# Reading a nanobody interface on Giardia ribosomal protein L31e

## The target and its site

The target was ribosomal protein L31e from the parasite Giardia, a component of the large ribosomal subunit; the sequence shown may be one domain of it.

Target sequence: MGIVYEHTIRLNKAVRGKPSKKAAPIAIRAIRAQVEKLAKVEDVRLDPSVNVFVWSRGIRHVPRRIRLEVRLEGDDEHKFAYVINKDVENFKHLTTEKKGSEDGSE

The site combined several surfaces. Strand residues Asp43, Arg45 and Leu46 led through the loop residue Asp47 into a helix carrying Pro48, Asn51 and Trp55. Beside them lay a second patch of strand, with Arg71, Glu73, Phe80 and Tyr82, and the loop residue His78. Charged groups therefore sat close to greasy ones.

The binder was a nanobody, a single antibody domain that makes most of its contacts through loops called CDRs. Residues are numbered sequentially along each chain.

Starting nanobody: QVQLQESGGGLVQAGGSLRLSCAASGRTISTYDVGWYRQAPGKERELVATIASNGYAYYADSVRGRFTIARDNAKNTVYLQMNSLNPEDTAVYYCNAQLTNYGDYGPELYWGQGTQVTVSS

This is the structural model for those sequences.
């Protein structure tokens, strides 16, 4: 398993119209949902770096965006995504990227 | 609140083995993702291994095949078996417990105090 995605999520958009007192939990759920869709897995694991970043301004205020490194792991019977905050200085021009190969020849 | 206590560190010769333990108190950690991180002098803390509440493990590339993480929910403890150690594994090893899908307040993110592992040549 060598497939890795890089993906940016607009957290402010994901929490728009939702109760601000739950903004950070809502953002975390949005991250999981988008990663499930991107990597086509139900099992999404968040590295602590993701939680630290999303909660960095308290429960009511989320950062505008987060850049994620998403590693597809596991075997044919149980695949999961491991998600890491890819700390970037600038979100400009970042697009969703997919890297790696299933044959392990990276 | 959860309290994490690491143990099992020490001095070992290159090629040797150690088993680290992370014992939790205050709450059961059966629903937590638990991980081991390490920090060598002058370096940032880095991921070593994690084990999810469902038992699936993830390993950093530098330790894959040499280290094994396992959980024992009955003892409220997570273990890191470290084999084929080399001097570059020398670091303080920290245990971390994380609950990310429950509650309306903060990631429940807890760190232990660390245990020193020193691998001599």
């Amino acid at each position: 398993m060598g497939i890795v995605y890089e993906h940016t999520i607009r957290l402010n958009k994901a929490v728009r119209g939702k109760p601000s007192k739950k903004a950070a939990p809502i953002a975390i759920r949005a991250i999981r949902a988008q990663v499930e869709k991107l990597a086509k897995v139900e099992d999404v694991r968040l590295d602590p770096s993701v939680n630290v970043f999303v909660w960095s301004r308290g429960i009511r205020h989320v950062p505008r965006r987060i850049r994620l490194e998403v590693r597809l792991e596991g075997d044919d019977e149980h695949k999961f995504a491991y998600v890491i905050n890819k700390d970037v200085e600038n979100f400009k021009h970042l697009t969703t990227e997919k890297k790696g190969s299933e044959d392990g020849s990276e | 609140q959860v309290q994490l206590q690491e143990s099992g560190g020490g001095l070992v010769q290159a090629g040797g083995s150690l088993r680290l333990s992370c014992a939790a108190s205050g709450r059961t950690i059966s629903t937590y993702d638990v991980g081991w991180y390490r920090q060598a002098p002058g370096k940032e803390r880095e991921l070593v291994a994690t084990i999810a509440s469902n038992g699936y493990a993830y390993y950093a590339d530098s330790v894959r095949g040499r280290f094994t993480i396992a959980r024992d929910n009955a003892k409220n403890t997570v273990y890191l078996q470290m084999n084929s150690l080399n001097p570059e594994d020398t670091a303080v090893y920290y245990c971390n417990a994380q609950l990310t899908n429950y509650g309306d307040y903060g990631p429940e993110l807890y760190w232990g105090q660390g245990t020193q592992v020193t691998v001599s040549s």

In the starting model, CDR2 covered the strands: Ala52 lay against Arg45, Asn54 hydrogen-bonded to Asp43 and Arg45, Tyr56 met His78 and Phe80, and Tyr58 covered Arg71, Glu73 and Tyr82. CDR3 covered the helix, with Gln98 and Leu109 at Pro48, Pro107 at Asn51 and Trp55, and Asp104 in a salt bridge with Lys22. From the framework, Tyr37 bonded to Asp47 and Arg64 paired with Glu73.

All structures here, and every rise, fall or absence of change in affinity, were computed, not measured.

## Where CDR2 and CDR3 meet the strands: positions 50, 56, 96 and 98

The first variant carried T50F/Y56H/Q98I, and its predicted affinity decreased. In the starting design, Thr50 only grazed the target's Tyr82, Tyr56 hydrogen-bonded to His78 and lay on Phe80, and Gln98 bonded to Asn51 and the backbone of Leu46. The variant's own pose was too uncertain to compare contacts. Isoleucine cannot make side-chain hydrogen bonds, which may have hurt at position 98, but the three substitutions were not separated. The starting design remained the current lead.

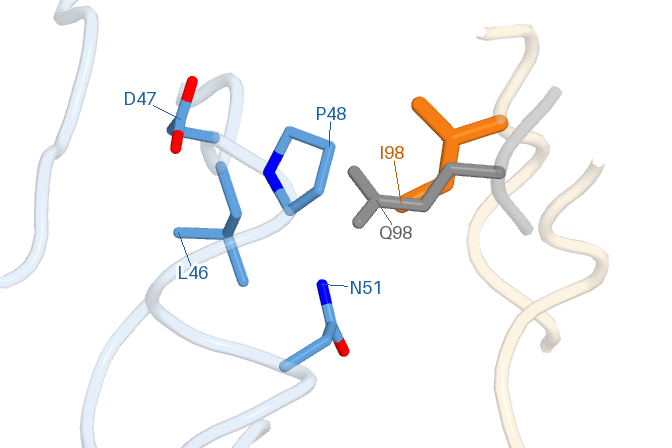
Close-up of Q98I near target residues Leu46, Asp47, Pro48 and Asn51, with the old side chain in gray, the new one in orange and the target's residues in blue. Each close-up shows one of several predicted models, with close polar atoms joined by dashes; the text follows the consensus of the predictions, so the two can differ.

Next came Y56G/N96M, for which predicted affinity increased. Gly56, in CDR2, gave up the tyrosine's contacts with His78 and Phe80 but formed a backbone hydrogen bond to Arg45. In CDR3, Met96 settled against Pro48, which Asn96 had only brushed, and Tyr102 gained a hydrogen bond to Arg32. Methionine's larger nonpolar side chain probably suited the proline, though the pair was tested only together. This variant became the current lead.

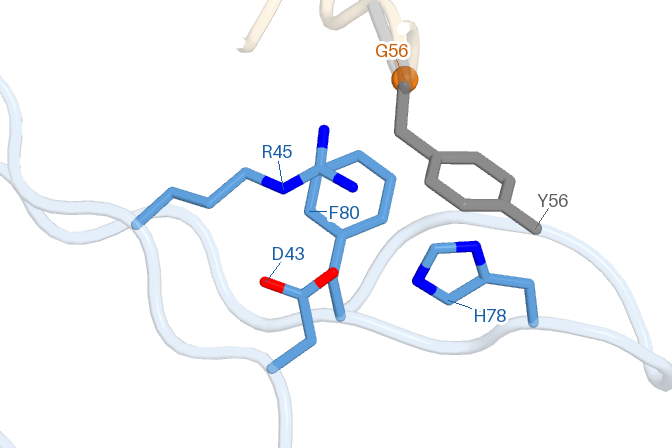
Close-up of Y56G near target residues Asp43, Arg45, His78 and Phe80.

## The face of CDR2: positions 52, 54 and 58

With A52S, predicted affinity decreased. Ala52 had rested on the target's Arg45; Ser52 kept no steady contact. Elsewhere, Asn54 lost its hydrogen bond to Asp43, and Tyr102 exchanged its bond to Arg32 for one to Asn51. The likeliest reason is that serine's polar side chain suited this small contact less well than alanine's methyl group. The lead stayed as it was.

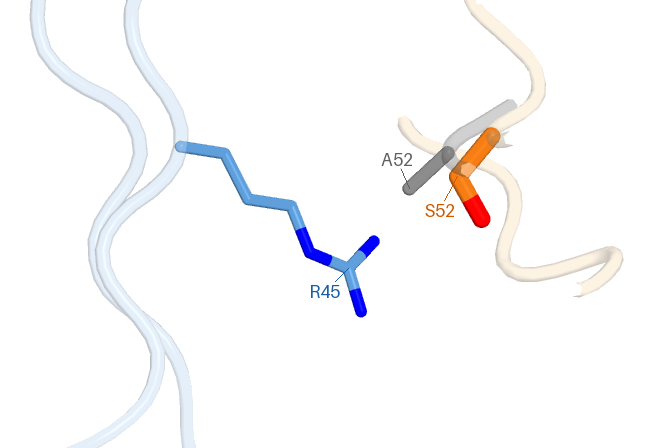
Close-up of A52S near target residue Arg45.

The variant N54D/Y102I, with one substitution in each loop, had a greatly decreased predicted affinity. In the lead, Asn54 hydrogen-bonded to Asp43, while Tyr102 lay against Ile28 and Arg32 and bonded to the latter. No reliable pose emerged for the variant. An aspartate at position 54 would bring a second negative charge near Asp43, a plausible source of repulsion, yet the loss of Tyr102 could also be to blame. The lead was kept.

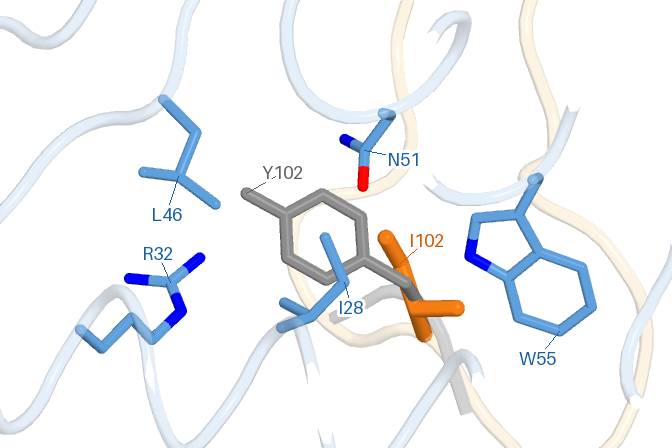
Close-up of Y102I near target residues Ile28, Arg32, Leu46, Asn51 and Trp55.

Y58E was tried alone, and predicted affinity decreased greatly. Tyr58, toward the end of CDR2, had covered Arg71, Glu73, Phe80 and Tyr82 and hydrogen-bonded to Arg71. The glutamate variant could not be placed with confidence. Exchanging a mostly nonpolar ring for a negative charge beside Glu73 and two aromatic residues probably cost more than any attraction to Arg71 could return. The lead did not change.

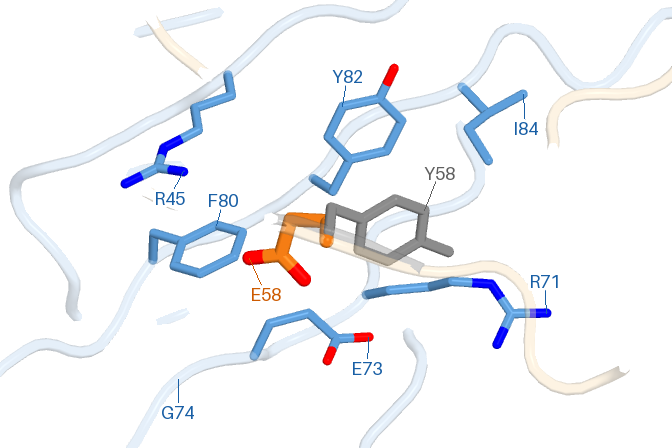
Close-up of Y58E, laid onto the earlier design's pose, near target residues Arg45, Arg71, Glu73, Gly74, Phe80, Tyr82 and Ile84.

## From the helix back to the strands: positions 107, 100 and 58

P107T, in CDR3, brought a large decrease in predicted affinity. Pro107 had sat against Asn51 and Trp55 on the target's helix, and the model gave no dependable position for its replacement. Threonine is more polar, so it was probably a poorer partner for the tryptophan. The variant was set aside.

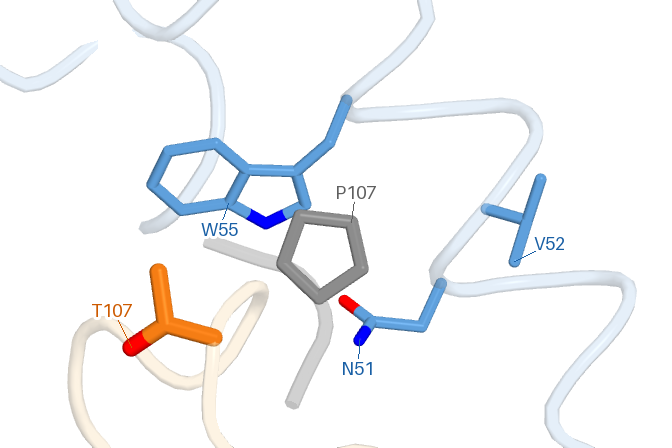
Close-up of P107T, laid onto the earlier design's pose, near target residues Asn51, Val52 and Trp55.

In Y58W/T100K, predicted affinity also decreased greatly. Tyr58 had its broad contact with the second strand patch, whereas Thr100, in CDR3, merely touched Arg32. Again the variant's pose was unreliable. Lysine would place a positive charge near that arginine, and tryptophan is bulkier than tyrosine; either could have done harm, and the test does not say which. The lead stood.

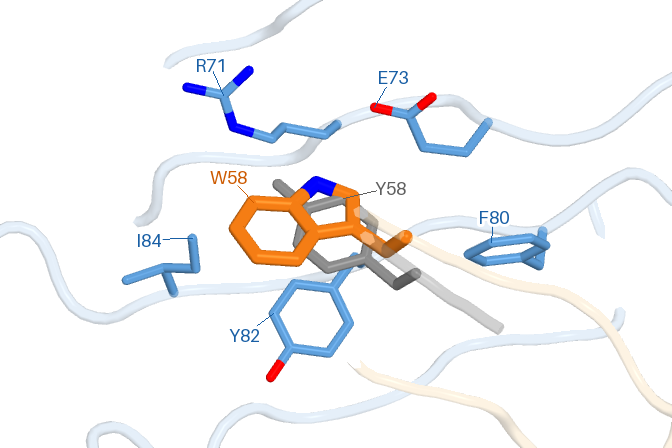
Close-up of Y58W near target residues Arg71, Glu73, Phe80, Tyr82 and Ile84.

## The CDR2 turn and its neighbor in CDR3: positions 55 and 100

G55P was a single substitution in CDR2, and predicted affinity increased greatly. Gly55 had made no steady contact with the target. Pro55 lay against His78 and formed a backbone hydrogen bond to Arg45, and neighboring Asn54 gained a backbone bond to Arg45 as well. Proline is more rigid than glycine, which may have helped hold the loop in place. The variant became the current lead.

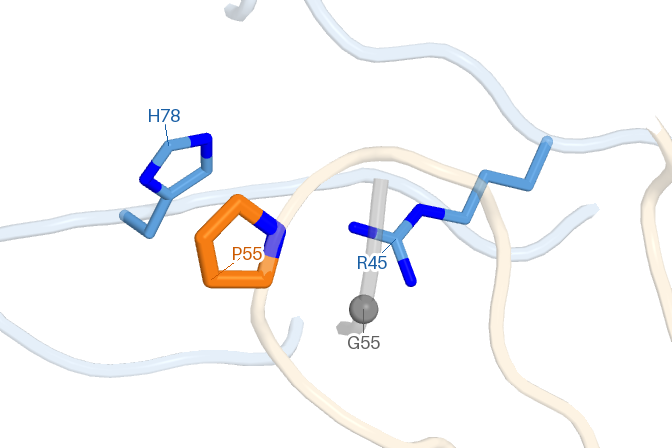
Close-up of G55P near target residues Arg45 and His78.

The following variant, P55G/T100V, returned position 55 to glycine and altered CDR3 too; predicted affinity decreased greatly. The contacts of Pro55 with Arg45 and His78 disappeared, as did Asn54's backbone bond to Arg45 and Thr50's contact with Tyr82. The binder's Arg64 also came close to the target's Arg71, a like charge. Val100 had only slight contact with Leu46 and Asn51, much as Thr100 had with Arg32 and Asn51. Losing the proline fits the result, but the share due to T100V is unknown. The lead was retained.

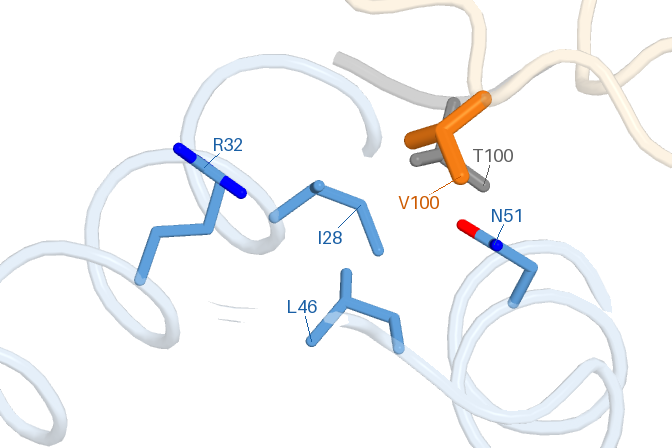
Close-up of T100V near target residues Ile28, Arg32, Leu46 and Asn51.

## Along CDR3 and across to CDR2: positions 109, 103, 54, 105 and 101

L109V left predicted affinity about the same. Leu109 had rested on Pro48, and so did Val109. Both side chains are nonpolar, which probably explains why the exchange was tolerated. It was not carried forward.

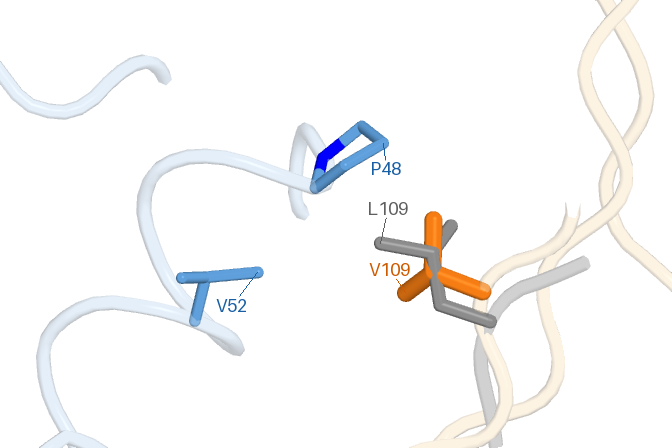
Close-up of L109V near target residues Pro48 and Val52.

For G103S, predicted affinity was again essentially unchanged. Gly103 had skimmed Pro25 and Arg29, and Ser103 skimmed Pro25 and Trp55. With so little contact on either side, there was probably little to gain or lose. The lead kept its glycine.

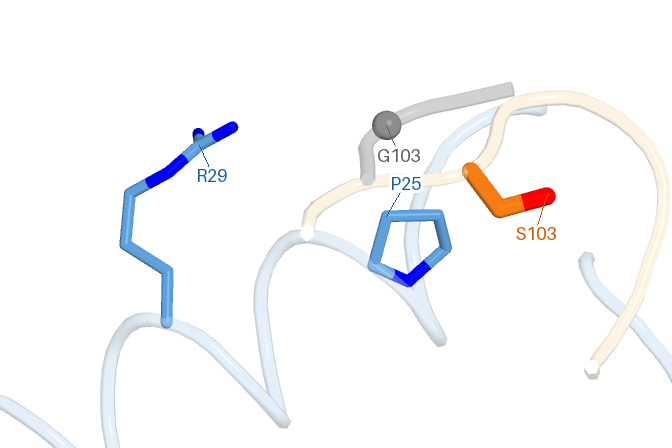
Close-up of G103S near target residues Pro25 and Arg29.

N54F, back in CDR2, decreased predicted affinity. Asn54 had hydrogen-bonded to Asp43, made a backbone bond to Arg45 and lain against His78. Phe54 had only faint contact with all three, and Thr50 lost its contact with Tyr82. Phenylalanine's side chain cannot replace asparagine's hydrogen bond to the charged Asp43, a likely part of the cost. The lead was unchanged.

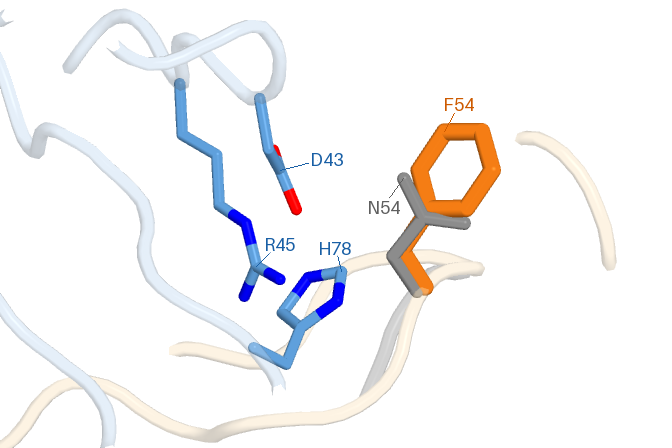
Close-up of N54F near target residues Asp43, Arg45 and His78.

Y105I made no real difference to predicted affinity. Tyr105, in CDR3, had touched Trp55 only lightly, and Ile105 had no steady contact, while Asn54 gained some contact with Asp43. The tyrosine was apparently contributing little here. It stayed in the lead.

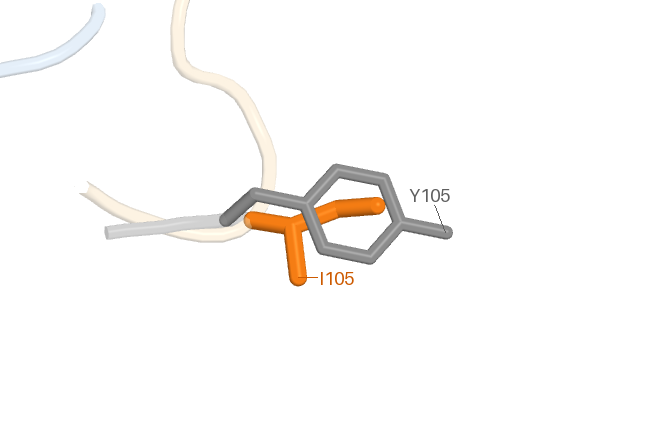
Close-up of Y105I, with no target residue close enough to be drawn.

N101E also left predicted affinity roughly level. Asn101 had barely met Ile28, but Glu101 formed a salt bridge with Arg32. The contacts alone do not explain why this new charge pair brought no gain. The lead remained in place.

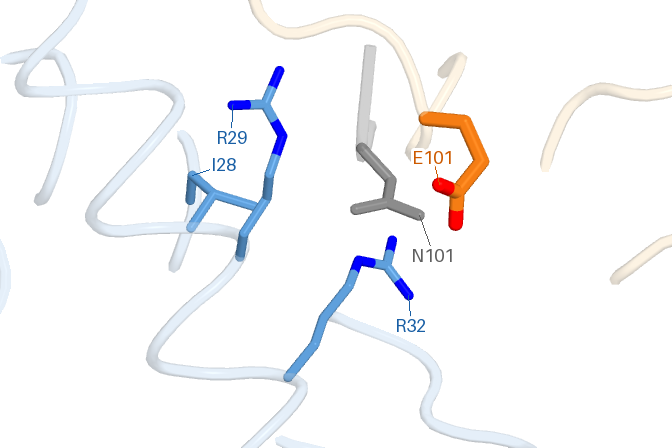
Close-up of N101E near target residues Ile28, Arg29 and Arg32.

## Both loops again: positions 58, 98, 106, 56, 99, 104, 105 and 107

Y58V, tested alone, held predicted affinity about steady. Val58 lost tyrosine's hydrogen bond to Arg71 but still covered Glu73, Phe80 and Tyr82, even as the binder's Arg64 moved near Arg71. Keeping a nonpolar side chain against the aromatic pair was probably what mattered. The lead retained Tyr58.

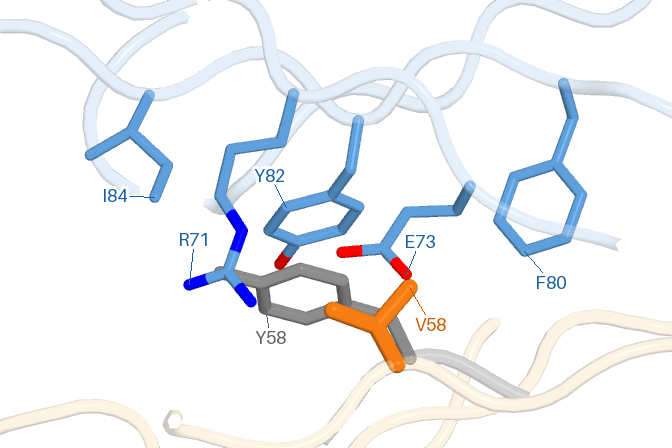
Close-up of Y58V near target residues Arg71, Glu73, Phe80, Tyr82 and Ile84.

Y58W/Q98F/G106L produced a large decrease in predicted affinity. Besides Tyr58's contacts, the lead had Gln98 bonded to the backbone of Leu46 and resting on Pro48, with Gly106 just reaching Trp55. The variant's pose could not be trusted. All three replacements were bulkier, and Phe98 could not make glutamine's side-chain hydrogen bond, but the individual effects were not isolated. The lead was kept.

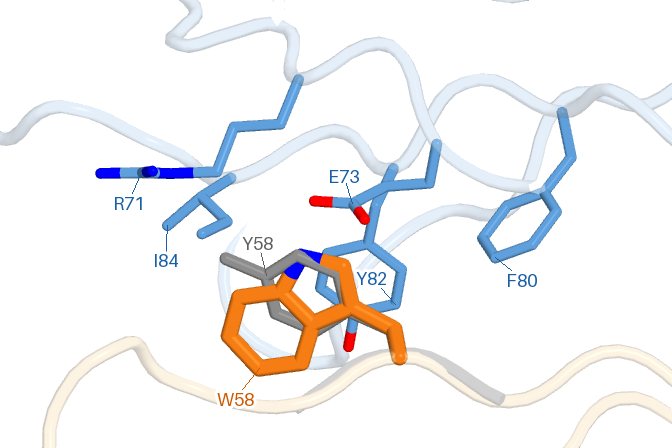
Close-up of Y58W, laid onto the earlier design's pose, near target residues Arg71, Glu73, Phe80, Tyr82 and Ile84.

With G56F/L99D, predicted affinity decreased greatly. Phe56 kept the backbone bond to Arg45 and added contacts with His78 and Phe80; position 99 had no steady contact before or after. Yet the whole pose shifted: Tyr37 left Pro48, and Asn54 and Pro55 lost their backbone bonds to Arg45. Those losses probably outweighed the ring's new contacts, though neither substitution can be singled out. The lead held.

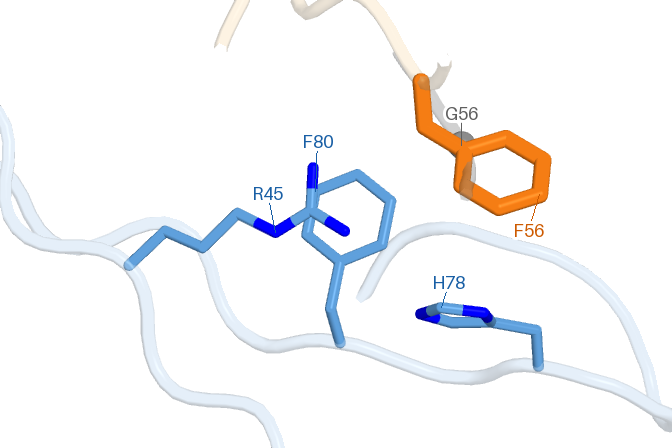
Close-up of G56F near target residues Arg45, His78 and Phe80.

The variant D104S/Y105F/P107L, entirely within CDR3, showed an increase in predicted affinity. Ser104 replaced aspartate's salt bridge to Lys22 with a backbone hydrogen bond, and Phe105 stayed in light contact, now with Lys22, Trp55 and Ile59. Leu107 covered Asn51 and Trp55, as proline had, and also reached Val52. Elsewhere, Asn54 gained contact with Asp43, while Asp61 lost its salt bridge to Arg71. The added nonpolar contact from leucine may have helped, but the three changes came as a set. This variant became the current lead.

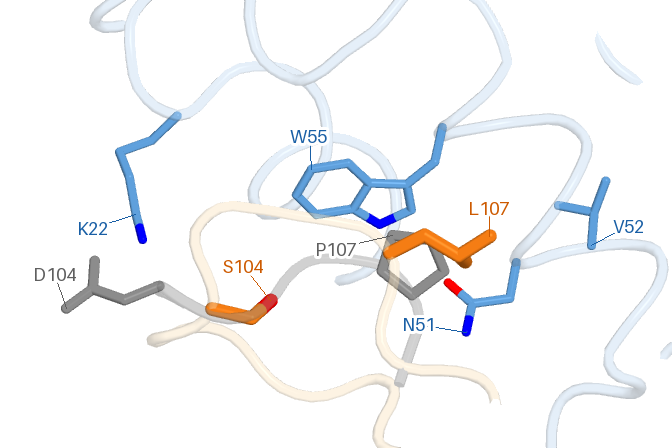
Close-up of P107L and D104S near target residues Lys22, Asn51, Val52 and Trp55.

## The complete interface

That variant was the best design overall, with a predicted affinity far above the starting design's. Its modelled interface was confident, joining the CDR2 contacts on the strands to the CDR3 contacts on the helix.

Final nanobody: QVQLQESGGGLVQAGGSLRLSCAASGRTISTYDVGWYRQAPGKERELVATIASNPGAYYADSVRGRFTIARDNAKNTVYLQMNSLNPEDTAVYYCMAQLTNYGSFGLELYWGQGTQVTVSS

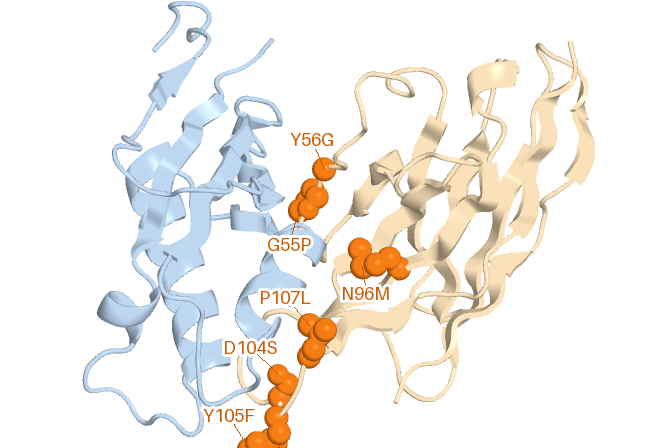
The whole final complex, with the target in pale blue, the binder in pale orange and the side chains that differ from the start as orange spheres.

## What this target wants from a binder

On the strands, the predictions favored a compact, well-held CDR2. Proline at position 55 had the clearest support, since it brought a large gain alone. Alanine was preferred to serine at 52, beside Arg45, and asparagine to phenylalanine at 54, beside Asp43. Position 58 needed a nonpolar surface over Phe80 and Tyr82: tyrosine and valine served about equally, glutamate did badly, and tryptophan appeared only in poor combinations. Glycine at 56 belonged to a successful pair, so its own value is less certain.

On the helix, CDR3 did best with nonpolar side chains. Position 107 favored proline over threonine beside Trp55, and leucine worked there as part of a set. Leucine or valine suited 109, against Pro48, and methionine at 96 looked promising beside the same residue. Glutamine at 98 seems worth keeping for its hydrogen bonds, although its replacements were never tested alone.

The predictions advise against putting a negative charge at 58, and they urge caution about one at 54. They also suggest that a new contact is not a gain in itself: the salt bridge from Glu101 changed little, and Phe56 gained contacts in a variant whose other contacts came apart.